# Substitutions in a minibinder against a Fido domain protein

The starting design is a 67-residue minibinder that lays two helices against a Fido domain-containing protein from Campylobacterales. The target sequence may cover only one domain of that protein.

Target: MRYLSLQEVQIMHDDMLDEIGGLKGANPKQIALLDSALTQIQNDDYYPNFIDKLTHLMFACVKFHPSLECNKRTALLIGDAFIMLNHKATPKDFYQRLEDVIVSVASDELSKDELAQILSAMLKGI

Starting design: MSDTELRLRLRALAYVAAIMVYRDVEEVIEERGGDESPEEAARRLARRLKAIARTLERQLEHILEQA

Helix 1 supplies most of the interface. It begins beside target Y95, crosses a largely nonpolar surface around target L77, A81, M84 and L85, and ends near the target's N-terminus. Helix 2 meets target M84 and the loop from K88 to K92. All structures and binding outcomes here are computed predictions, untested by experiment. Each mutant is made from, and compared with, the best design so far.

## The C-terminal half of helix 1

The first mutant combines M20F and R23M. Binder M20 rests on target L85, while R23 forms a salt bridge with target E8 and a hydrogen bond to the backbone of target Y3. Following these substitutions, predicted binding is sharply reduced. The model cannot place the binder reliably, so there are no new contacts to read. Losing the polar contacts at position 23 is a plausible cause, but the bulkier F20 could also be responsible.

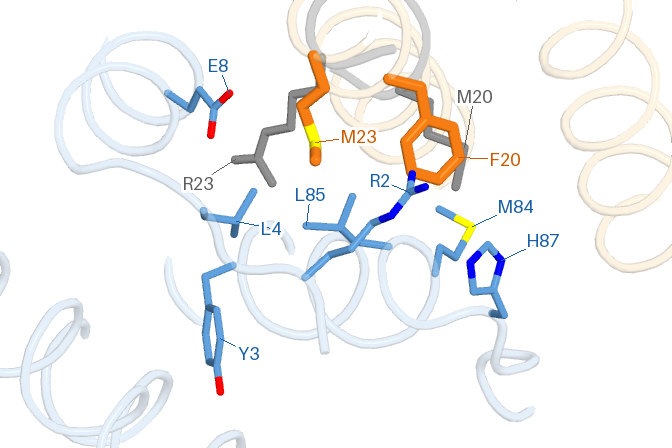
M20F and R23M near target R2, E8 and L85, with old side chains in gray, new ones in orange and target residues in blue. Throughout, dashed lines are the polar contacts of just the one model drawn; the text counts only contacts that most of the models share.

Next come Y15W and I19H. Binder Y15 lies against target M12 and L77 and hydrogen-bonds to target D15, and I19 touches target E8. The pair may render the binder far less potent, according to the prediction. The binder shifts: W15 meets target I11, H19 hydrogen-bonds to target E8 and touches L85, and binder E5 and L8 leave target Y95. The larger ring or the polar histidine may unseat the helix. The starting design stays.

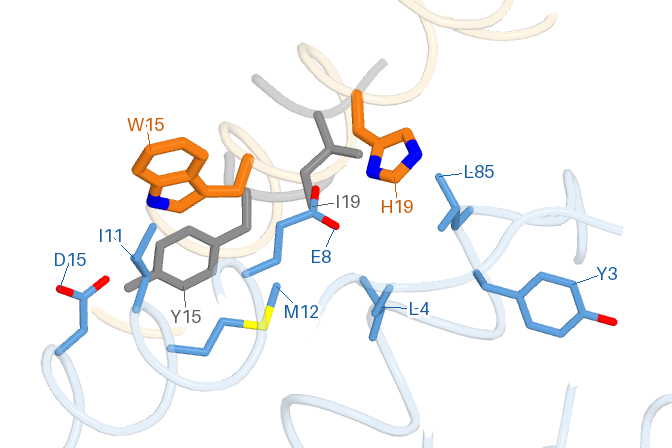
Y15W and I19H beside target E8, I11, M12, D15 and L85.

## The N-terminal half of helix 1 and the target loop

L8M is paired with T55E. Binder L8 contacts target M16 and Y95, while T55, on helix 2, only grazes target H87. In this variant, the binder's predicted hold on the target is stronger. M8 lies against target L77 and Y95, and E55 hydrogen-bonds to target H87. Binder E5 also gains a hydrogen bond to the backbone of target F94, despite approaching the like-charged D93. Flexible methionine and longer glutamate may each reach the target better, though their contributions cannot be separated. Both are carried forward.

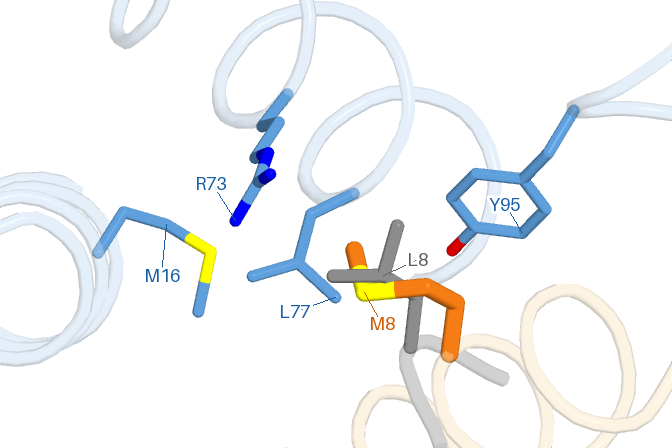
L8M among target M16, R73, L77 and Y95.

R11K changes an arginine that now touches target M16 and forms a salt bridge with target E19. The computed binding outcome, against the best design so far, is a wash. K11 keeps both contacts and adds a salt bridge to target D15. Either positive side chain seems to satisfy this acidic patch, and the extra pairing brings no clear benefit. R11 is retained.

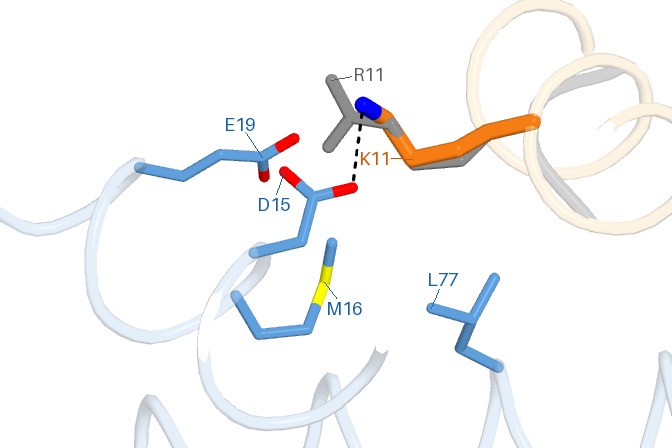
R11K with target D15, M16, E19 and L77.

R9Y and Q59Y are tried together. Binder R9 forms a salt bridge with target D80 and lies along target T90 and Y95. Binder Q59 touches target M84 and hydrogen-bonds to the backbone of target K88. The prediction flags a possible large affinity loss. Y9 hydrogen-bonds to the backbone of target F94 and Y59 to target D80, but the salt bridge is gone, and binder E5 loses its bonds to the backbone of target F94 and Y95. The new bonds apparently do not compensate, and the pair is dropped.

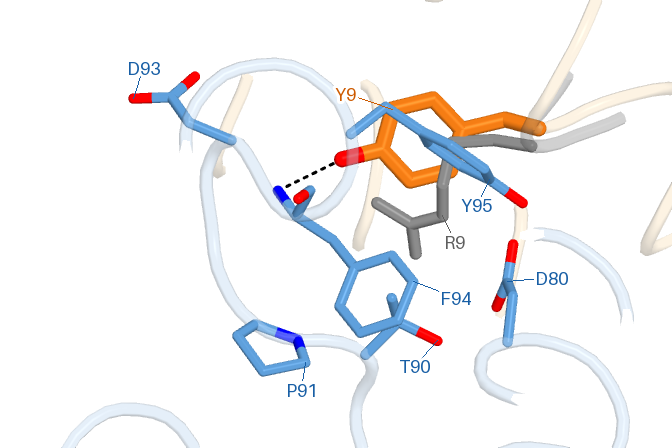
R9Y beside target D80, T90, F94 and Y95.

R9N comes with the reversion E55T, changing the binder's partners for target D80 and H87, respectively. When these are introduced into the best design so far, predicted binding declines steeply. N9 hydrogen-bonds to target T90 and touches Y95 but cannot pair ionically with D80, and T55 scarcely reaches target H87. Binder E5 again loses bonds to the target backbone. Both mutants lacking R9 suggest that its charge and length matter, although neither isolates it.

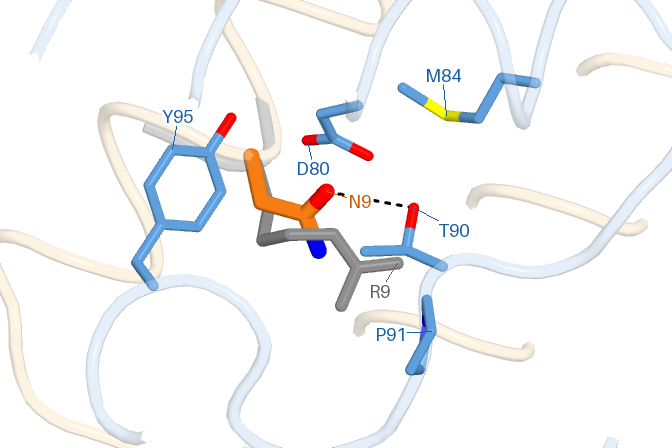
R9N with target D80, M84, T90, P91 and Y95.

R11N and A12V alter neighbours. Binder R11 contacts target M16 and E19, and A12 sits against target D80. Following the two substitutions, modelled binding is reduced. N11 makes no lasting contact, while V12 touches target L77, D80 and A81, and binder Y15 comes off target L77. The missing salt bridge, crowding by valine or both could explain the loss.

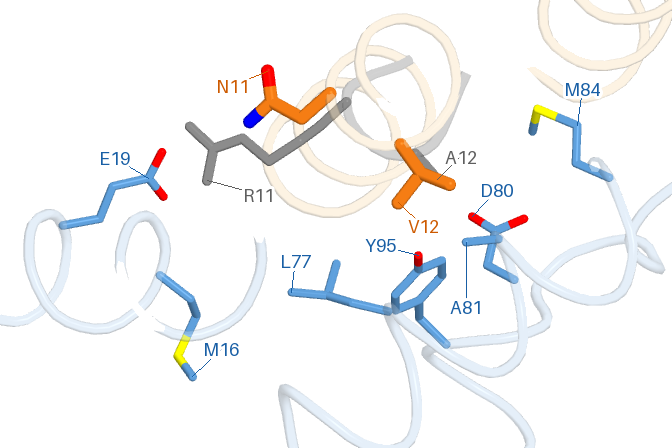
R11N and A12V near target M16, E19, L77, D80 and A81.

M1A shortens the binder's first residue, which lies in a loop and only brushes target D93. It may render the binder less potent, as modelled. A1 is just as marginal, but binder R9 loses its salt bridge to target D80, and Q66 its bond to the backbone of target T90. The local contacts do not explain these changes. M1 stays.

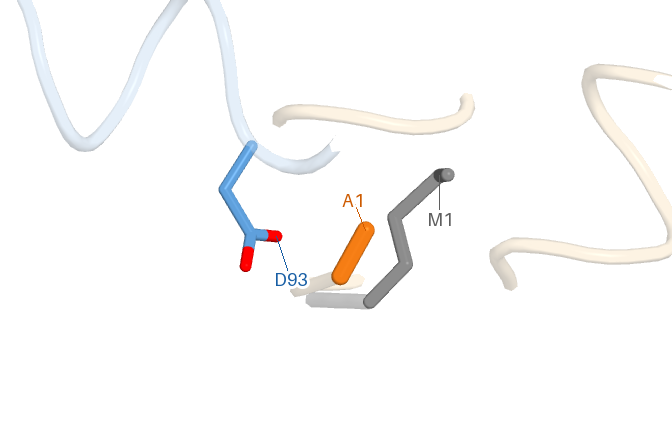
M1A beside target D93.

R11Y puts an aromatic ring in place of the arginine that meets target M16 and E19. In this variant, the predicted hold on the target is weaker. Y11 only skims target E19 and L77, and binder E5 loses contact with target D93 and the F94 backbone. Read alongside R11K, this suggests that position 11 needs positive charge more than bulk.

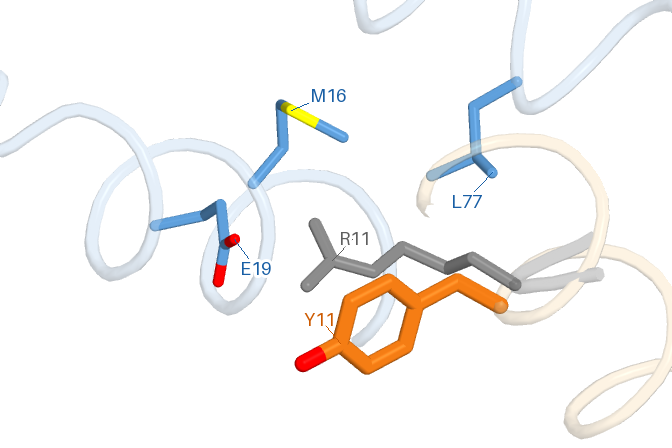
R11Y with target M16, E19 and L77.

## The periphery and the patch around target M84

A18K on helix 1 and E65S on helix 2 change residues that make no sustained contact with the target. The computed binding outcome is a gain. Neither new residue engages the target either, so contacts do not account for it. Both substitutions make the binder's net charge more positive, which might suit the acidic groups on this target face, but that is conjecture. Both join the best design so far.

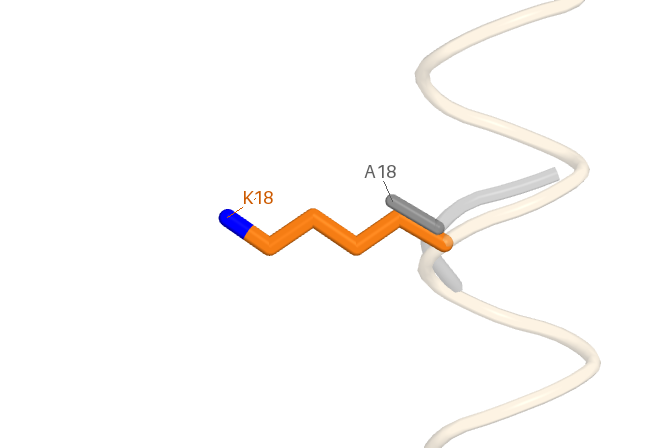
A18K, with no target residue near enough to be drawn.

L13Y and I63W introduce large rings near target M84, which binder L13 rests against and I63 touches only lightly. The prediction flags a possible large drop in affinity. W63 now contacts that methionine while Y13 almost leaves it, and binder E5 loses its bond to the backbone of target F94. The added bulk may disturb how the helices sit together on the target. Neither substitution is kept.

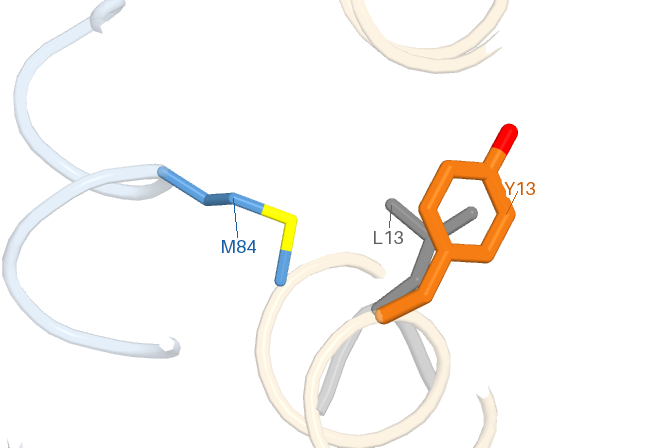
L13Y beside target M84.

## The target's N-terminus

R23Q changes an arginine that pairs with target E8 and hydrogen-bonds to the backbone of target Y3, close to target R2. When it is introduced into the best design so far, predicted binding improves. Q23 keeps the backbone bond and hydrogen-bonds to target R2 and E8. Binder D24 gains a salt bridge with target R2, M20 also touches that arginine, and I19 reaches target L85. A neutral amide probably removes the repulsion between arginines while preserving hydrogen bonding, which the earlier methionine could not offer. R23Q is carried forward.

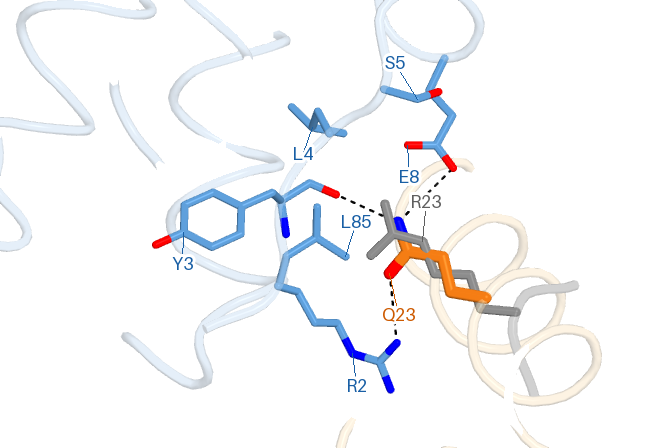
R23Q among target R2, Y3, E8 and L85.

## Along both helices

R11K returns, now with H62N. Binder R11 pairs with target E19, while H62 touches target A89 and hydrogen-bonds to the backbone of target T90. Following these substitutions, predicted binding is essentially unaltered. K11 bridges target D15 and E19, and binder R7 also pairs with E19, but N62 loses the backbone bond and hardly meets target A89. Gains and losses may cancel, or both may be small. The pair is not adopted.

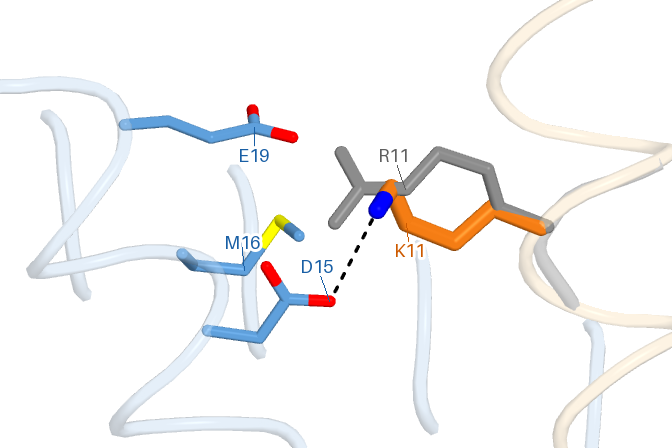
R11K with target D15, M16 and E19.

E5V and Q59V replace polar side chains with valine. Binder E5 touches target D93 and Y95 and hydrogen-bonds to the backbone of target F94, Y95 and Q96. Binder Q59 contacts target M84 and the K88 backbone. By the prediction, the pair may render the binder less potent. V5 still touches target Y95 and V59 target M84, but their side chains cannot hydrogen-bond, and binder R58 also loses its bond to the backbone of target H87. Nonpolar contact alone seems insufficient at one or both sites.

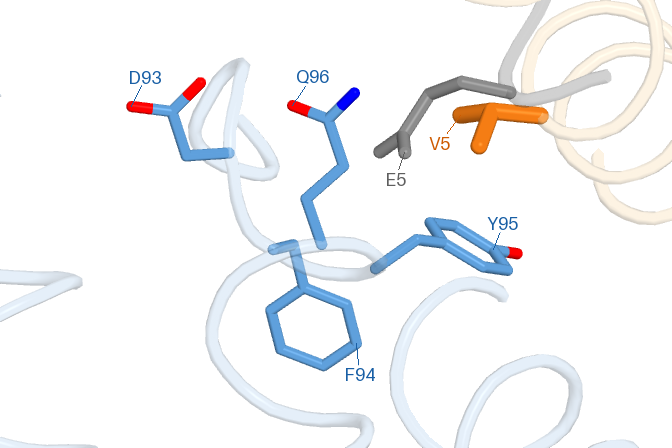
E5V beside target D93, F94, Y95 and Q96.

R11H and L13A change the binder's partners for target E19 and M84, respectively. In this variant, the modelled hold on the target is much weaker. H11 makes only glancing contact with target E19, although binder R7 takes up a salt bridge there. A13 still touches target M84, and binder E5 loses its bond to the backbone of target F94. Mostly neutral histidine is probably a poor stand-in for arginine, and alanine likely covers less surface than leucine.

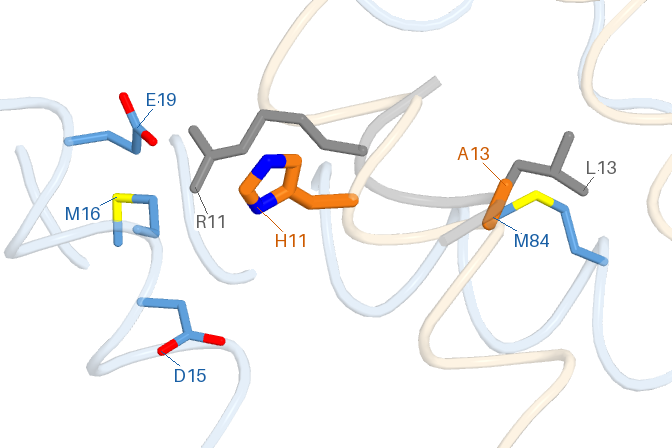
R11H and L13A with target D15, M16, E19 and M84.

M8Y and V16L enlarge two nonpolar residues. Binder M8 lies against target L77 and Y95, and V16 against target A81, M84 and L85. When both are introduced, predicted binding declines. Y8 keeps the same partners, but L16 no longer meets target A81, binder L13 leaves target M84, and Y15 leaves target L77. One or both larger side chains may prop the helix away from the surface.

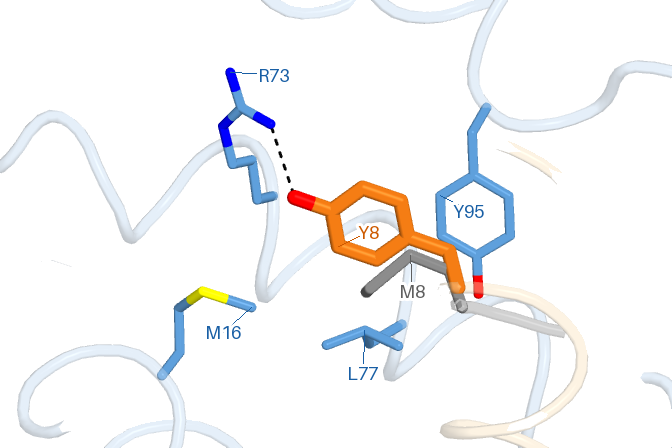
M8Y among target M16, R73, L77 and Y95.

## The whole interface

The best design overall carries L8M, A18K, R23Q, T55E and E65S. It is predicted to bind far better than the starting design, and its interface is modelled with confidence.

Final design: MSDTELRMRLRALAYVAKIMVYQDVEEVIEERGGDESPEEAARRLARRLKAIARELERQLEHILSQA

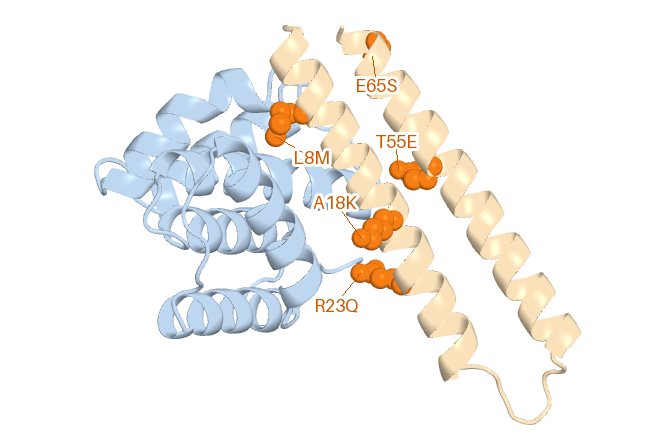
The final complex, with the target in pale blue, the binder in pale orange and side chains that differ from the start as orange spheres.

The predictions favor a closely fitted, largely nonpolar face on helix 1. Binder M8, A12, L13, Y15, V16, I19 and M20 cover the target from Y95 through L77 and M84 to L85, with Y15 also hydrogen-bonding to target D15. Mutants that add bulk to this face fare worse, although each carries two substitutions.

Around that face, the predictions favor matched polar groups: a hydrogen-bond acceptor at binder position 5 for the target F94 to Q96 backbone, arginine at 9 for target D80, and arginine or lysine at 11 for target E19. At 23, neutral glutamine suits the mixed charges of target R2 and E8. On helix 2, the favored design uses E55, R58, Q59, H62 and Q66 to hydrogen-bond along the target loop from H87 to T90, though H62 appears replaceable alongside R11K. The changes to avoid, on these predictions, are removing positive charge at 9 or 11, placing it beside target R2, trading backbone hydrogen bonds for purely nonpolar contact, and crowding the middle of the interface.